# Mutating a minibinder against osteoclast-stimulating factor 1

Target, from chicken osteoclast-stimulating factor 1: MSKPPPKPAKPGQVKVFRALYTFEPRTPDELYFEEGDIIYISDMSDTNWWKGTCKGRTGLIPSNYVAEQAESIDNPLHEAAKRGNLSWLRECLDNQVGVNGLDKAGNTALYWACHGGHKDIVDVLFTQANLELNQQNKLGDTALHAAAWKGYADIVEMLLAKGARTDLKNNEKKLALDMATNAACASLLKKKQTAGTARTFK

Starting binder, 66 residues: DEIAKLARNLFEIMVAFDLLHEAIEKELRKKGNKEAMKELRKIYEKVEEKLEKEFDKLVEELKKAQ

Computed backbone of the complex, before any changes:
């Protein structure tokens, strides 16, 4: 079997899978994992044996196992954020999953954390230096729109303190303030707009 | 604005559908019922594809109504 052209994926090109069946290693170099475990594959340069990480252990995985007995997870950070799964979120970040990836609806993981009211997820995402605060999804909504719509005043306050824009309109031509579903969110957004009258929109 | 409300409602239904799928898959995984999990996955993929197509149609209609 000829050797494939060997260029490892660039950082942030990790492929993530969920094991559908327990894998029992036959050699010491192979990785053990159980049904349901998350596998982060960082090196696919060899045709038959890929290098991956599971539960902090690194080892070899047969490429045909990944093709036949594992399920691809396209947006694992988004799933962790949506579910409020802090340990999985940290694991994804530790395994170089990108923080600003967009799902099919155009959402970031930050959007899902704010939509779901997961303050602890928002705290962790805020530690990421390249975090995009103002991404607009297919509805034109930002994370701030979602927090305001869902009524999470504590998250609205966190987003405002981090510098989230208050002047972006969604596809309904609504600001996050216009989406607010309770007085606490509206009050926070009104105060920021009033206090920010010297802010430039130019 | 009826289109915008429909798109937002569909978006929220898709969120609920995703969470339901996760909960059912978790229970099937506990029981080790791999055949049921495969069938569940097939059904969810078909329904999700249909919902995504309808959502994208509403988003496009909303853009045109501008």

The binder has two helices. Helix 1 crosses a nonpolar target patch (Y111, W112, L139) flanked by acidic D141 and E172 and basic K82 and R83. Helix 2 reaches target Y21, E35, E71, K104 and K138.

All structures and binding effects here are computed, not measured. Each mutant is compared with the parent sequence, meaning the best design so far, and mutations always refer to the binder.

## K34R

Is K34R positive, negative or null for predicted affinity?

Prediction: Null, most likely.

On helix 2, lysine rests against target Y21 and forms a salt bridge with target E35. Arginine does both and adds a hydrogen bond to the target's L20 backbone, without evident benefit. The parent keeps K34.

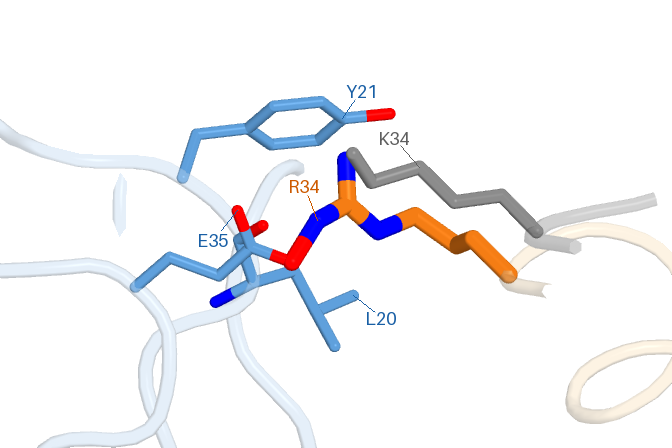
K34R beside target L20, Y21 and E35, with the old side chain gray, the new one orange and target residues blue. Throughout, dashed lines are the polar contacts of just the one model drawn; only those that persist from model to model count as bonds in the text.

## E22K

Does E22K improve or worsen modelled binding?

Prediction: Neither; it looks neutral.

Reversing this helix 1 charge removes a salt bridge with target R83, and the lysine only grazes target E79 and R83. The bridge appears dispensable, but the mutation is not kept.

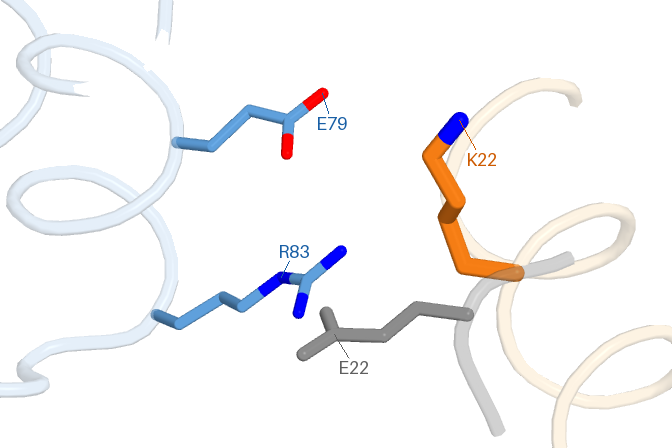
E22K with target E79 and R83.

## F11H

Quick check on F11H: gain, loss or wash?

Prediction: Wash.

Binder F11, on helix 1, nestles among target Y111, W112 and L139. Histidine preserves those contacts and hydrogen-bonds to target N107, perhaps compensating for its smaller, more polar ring. Phenylalanine stays.

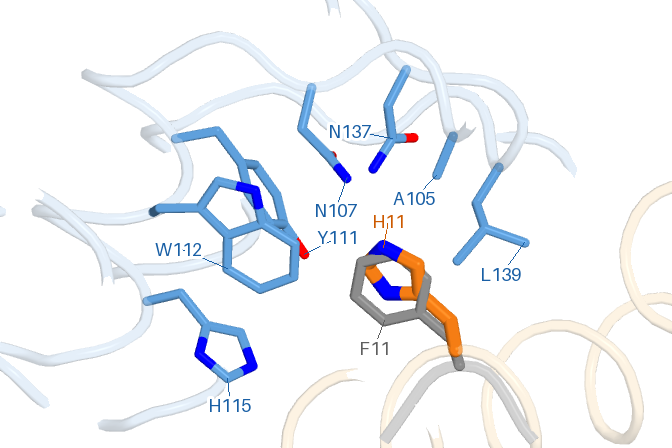
F11H among target N107, Y111, W112 and L139.

## E25M

Would you expect the E25M mutant to bind less or more avidly than the parent sequence?

Prediction: About equally avidly.

Methionine removes a helix 1 negative charge near target E71 and hardly contacts that residue. Any relief of repulsion may be offset by loss of the bridge between binder E22 and target R83. The parent is unchanged.

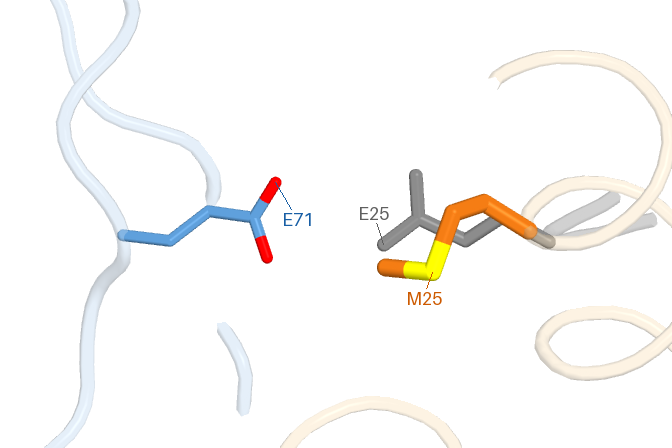
E25M near target E71.

## R8A

If the parent sequence acquires R8A, which way does computed binding move?

Prediction: Sharply downward, most likely.

Binder R8, on helix 1, forms salt bridges with target D141 and E172 while lying against target L139 and W149. Alanine retains only a glancing contact with L139. The large loss suggests that this site needs arginine's charge, its reach or both, and R8 stays.

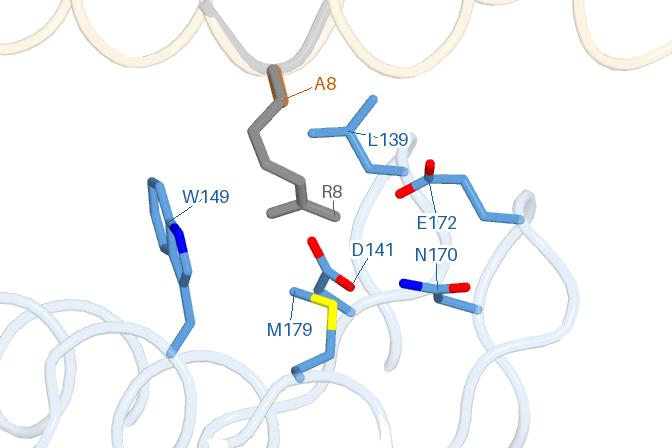
R8A with target L139, D141, W149 and E172.

## M37R+D56E

How would you rate M37R+D56E for predicted affinity: positive, negative or null?

Prediction: Null, most likely.

Both positions lie on helix 2. Arginine replaces a methionine that has no stable contact and pairs with target E35, while glutamate preserves aspartate's bridge to target K138 and adds packing there. Together the added contacts bring no clear advantage, so neither mutation is kept.

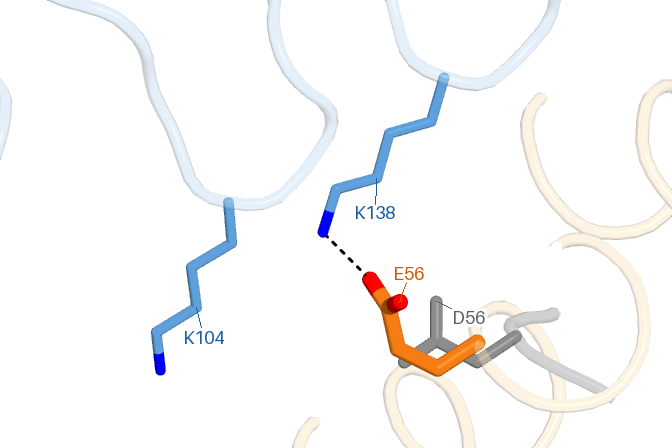
D56E with target K104 and K138.

## R41N

Can you tell whether R41N improves or worsens modelled binding?

Prediction: Neither; it looks neutral.

The shorter, uncharged asparagine gives up packing and a salt bridge between helix 2 and target E71. That pairing seems to matter much less than those of binder R8. The parent retains R41.

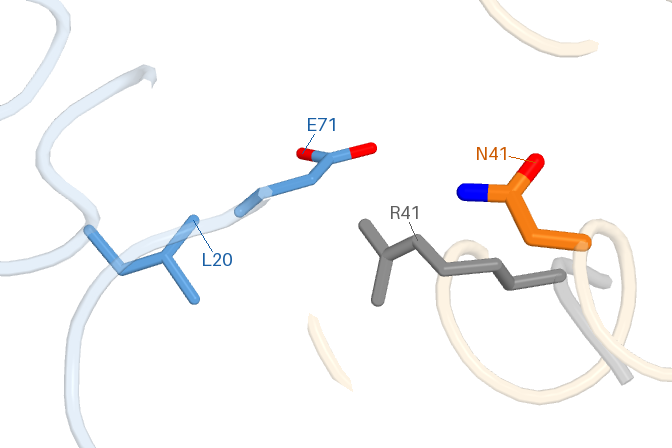
R41N with target L20 and E71.

## M37L

Is M37L a gain, a loss or a wash?

Prediction: A wash.

Neither nonpolar side chain makes a lasting target contact from this helix 2 position, which fits the flat result. Methionine stays.

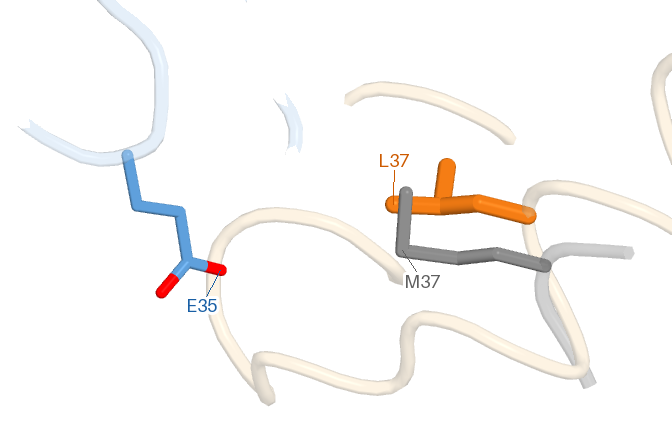
M37L near target E35.

## L19D

Is the L19D mutant expected to bind less or more avidly than the parent sequence?

Prediction: More avidly.

Leucine on helix 1 only brushes target K82, whereas aspartate forms a salt bridge with target R83. An acid probably suits this basic patch better, even though binder D18 now sits near the like-charged target E79. L19D joins the parent sequence.

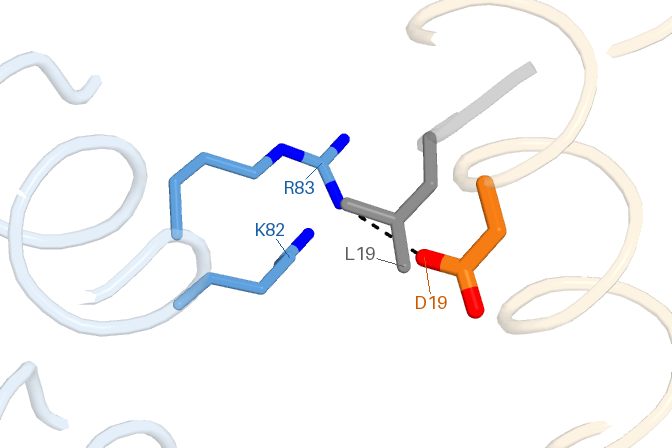
L19D with target K82 and R83.

## E22Y

Suppose the parent acquires E22Y: which way does computed binding move?

Prediction: Slightly upward, most likely.

Tyrosine gives up glutamate's salt bridge but still lies against target R83. With binder D19 now supplying a countercharge, an aromatic ring may be a useful partner for arginine's flat guanidinium group. E22Y is carried forward.

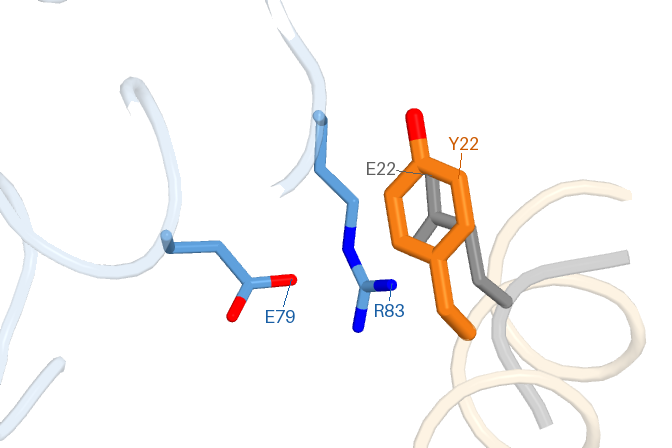
E22Y with target E79 and R83.

## F11W

Is F11W positive, negative or null for predicted affinity?

Prediction: Negative, most likely.

Tryptophan keeps phenylalanine's contacts, reaches target N107 and W149, and hydrogen-bonds to target Y111. However, binder E52 loses its bridge to target K104, and binder V59 loses contact with target K138. The bulkier ring may disturb how helix 2 sits, and F11 stays.

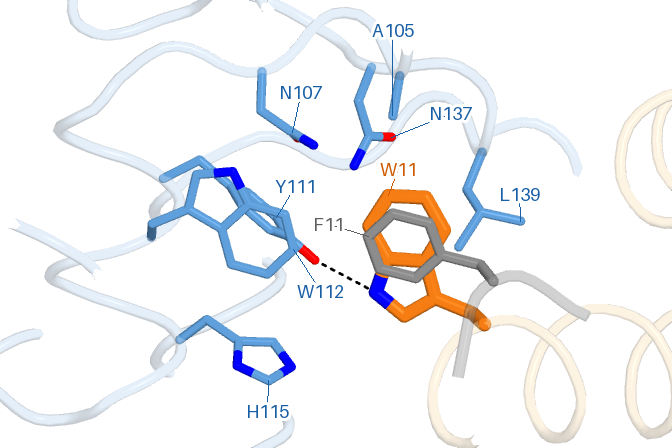
F11W among target A105, N107, Y111, W112 and L139.

## Y22W+K34H

Does Y22W+K34H improve or worsen modelled binding?

Prediction: Neither; it looks neutral.

Tryptophan leans on target R83 as tyrosine does. Histidine trades lysine's salt bridge with target E35 for a hydrogen bond, stays against target Y21 and adds contact with target L20. The exchange seems even overall, and neither mutation is adopted.

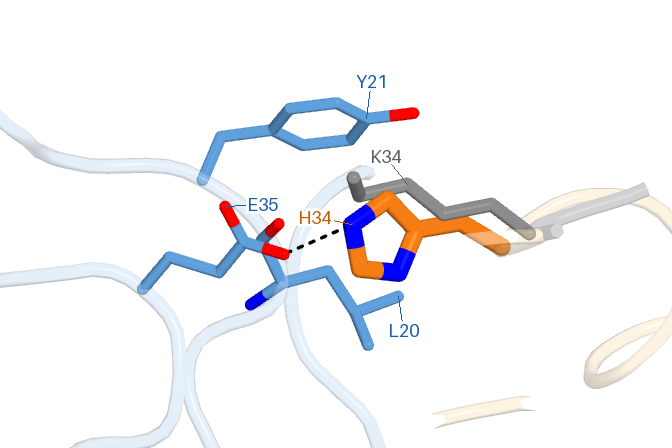
K34H with target L20, Y21 and E35.

## K34T

Quick check on K34T: gain, loss or wash?

Prediction: Wash.

Threonine loses the bridge to target E35 and settles against target L20 and Y21. Positive charge appears optional here, though the parent keeps its lysine.

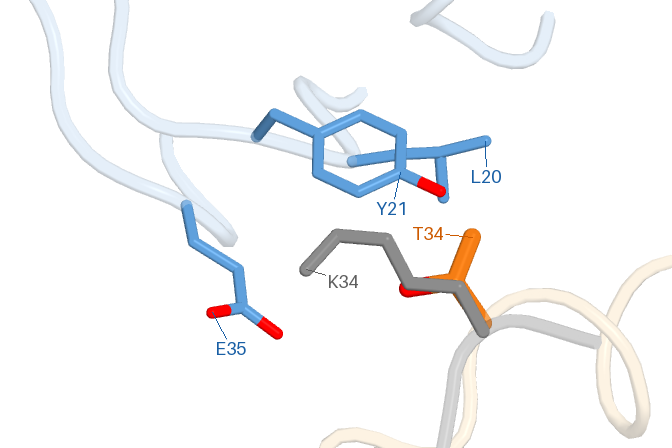
K34T with target L20, Y21 and E35.

## K34I

Would you expect the K34I mutant to bind less or more avidly than the parent?

Prediction: About equally avidly.

Isoleucine loses lysine's contact with target Y21 and scarcely reaches target E35. This suggests that position 34 contributes little, and the mutation is set aside.

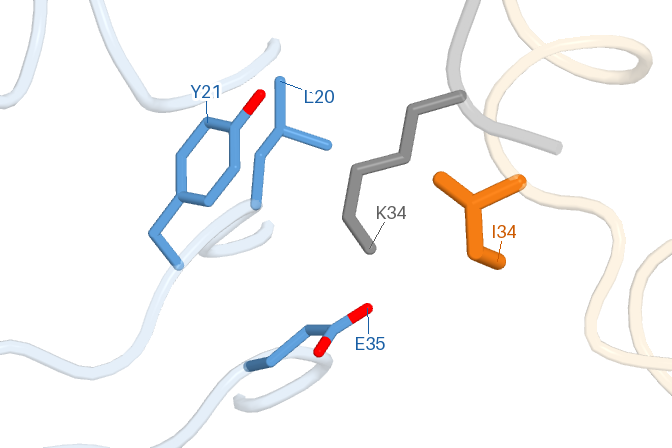
K34I with target L20, Y21 and E35.

## F11Y

If the parent acquires F11Y, where does computed binding go?

Prediction: Probably nowhere; it stays flat.

Tyrosine adds hydrogen bonds to target N107 and Y111 but loses contact with target W112. The polar gains may simply balance the lost packing. F11 remains.

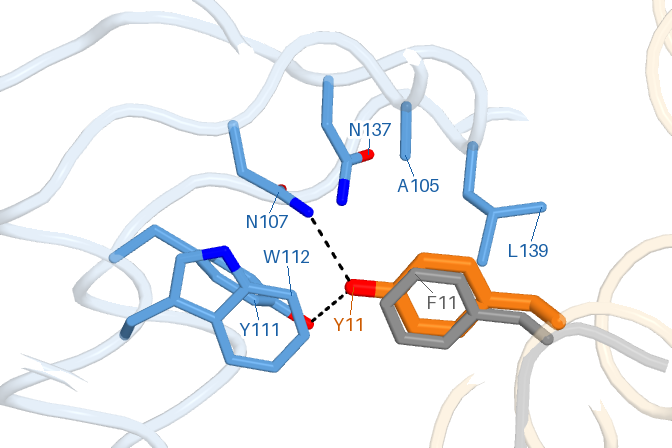
F11Y among target N107, Y111, W112 and L139.

## L6E+L62A

How would you rate L6E+L62A for predicted affinity: positive, negative or null?

Prediction: Positive, most likely.

Position 6, on helix 1, has no stable target contact before or after, and alanine at 62 removes a helix 2 contact with target N171. Elsewhere, binder R8 gains packing against target W149 and M179, and binder E12 bridges to target K150.

The mutated residues' own contacts do not explain the gain, which may come from a small shift in how helix 1 sits. Neither mutation can be credited alone, and both are carried forward.

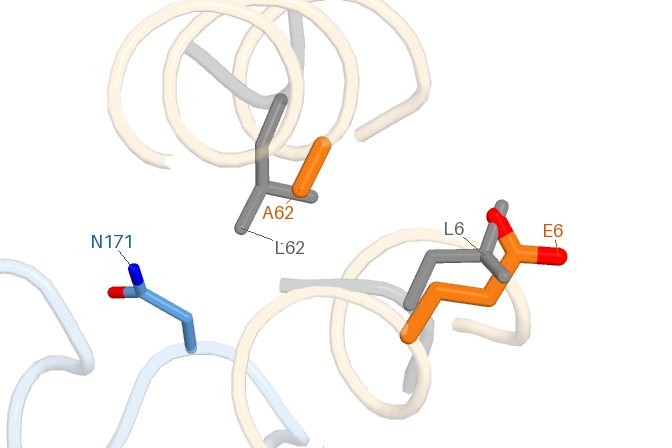
L6E+L62A, with target N171.

## Q66S

Can you tell whether Q66S improves or worsens modelled binding?

Prediction: Neither; it looks neutral.

The binder's terminal glutamine hydrogen-bonds to the target's N171 backbone and touches target K173. Serine only skims K173, so these contacts seem to add little, perhaps because chain ends are mobile. Q66 stays.

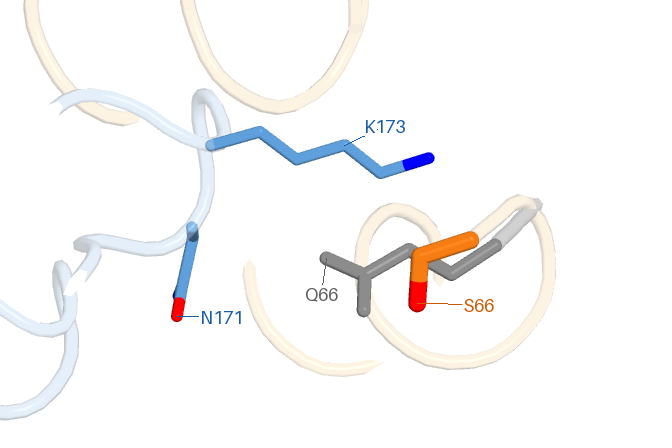
Q66S with target N171 and K173.

## R29W

Is R29W a gain, a loss or a wash?

Prediction: A wash.

Arginine on helix 1 bridges to target E71 but lies against the like-charged target R18. Tryptophan removes both the attraction and the repulsion, and rests on target R18, E35 and G36. These effects may cancel, and R29 stays.

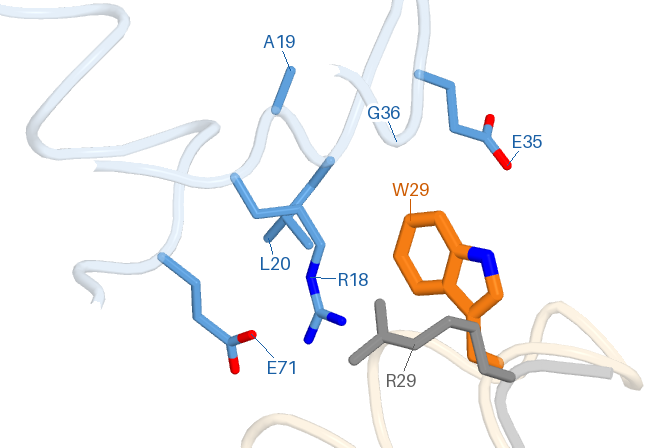
R29W with target R18, E35, G36 and E71.

## L6E+L19D+E22Y+L62A

The best design carries these four mutations and is predicted to bind far better than the starting binder, with a confidently modelled interface.

Final sequence: DEIAKEARNLFEIMVAFDDLHYAIEKELRKKGNKEAMKELRKIYEKVEEKLEKEFDKLVEEAKKAQ

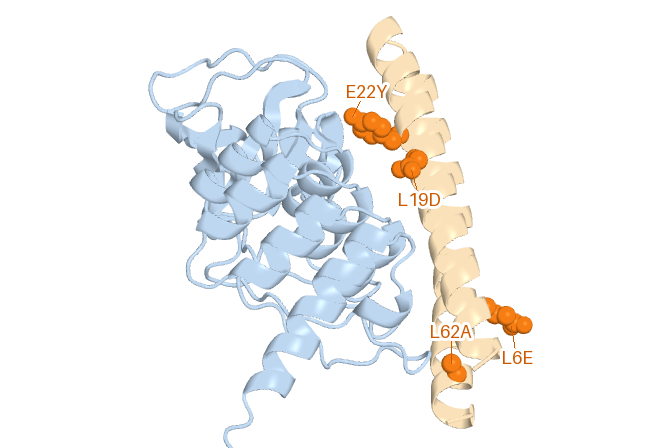
The final complex, with the target pale blue, the binder pale orange and the mutated side chains as orange spheres.

## What this target wants

The predictions favor arginine at binder position 8, where it pairs with target D141 and E172 and lies along L139, W149 and M179. At position 11, they favor a single aromatic ring against the target's nonpolar patch, with phenylalanine, histidine and tyrosine faring alike. Beside target R83, they favor aspartate at 19 and, more modestly, an aromatic residue at 22. Binder E6 and A62 are favored as a pair.

Binder E12, V15, D18, E52, F55, D56 and V59 also line the interface, but no mutant tests any of them alone. Positions 25, 29, 34, 37, 41 and 66 tolerate the substitutions tried.

The predictions argue against trimming binder R8 to alanine or enlarging F11 to tryptophan. They also caution against judging a mutation by its new contacts alone, since added hydrogen bonds often leave computed binding unchanged.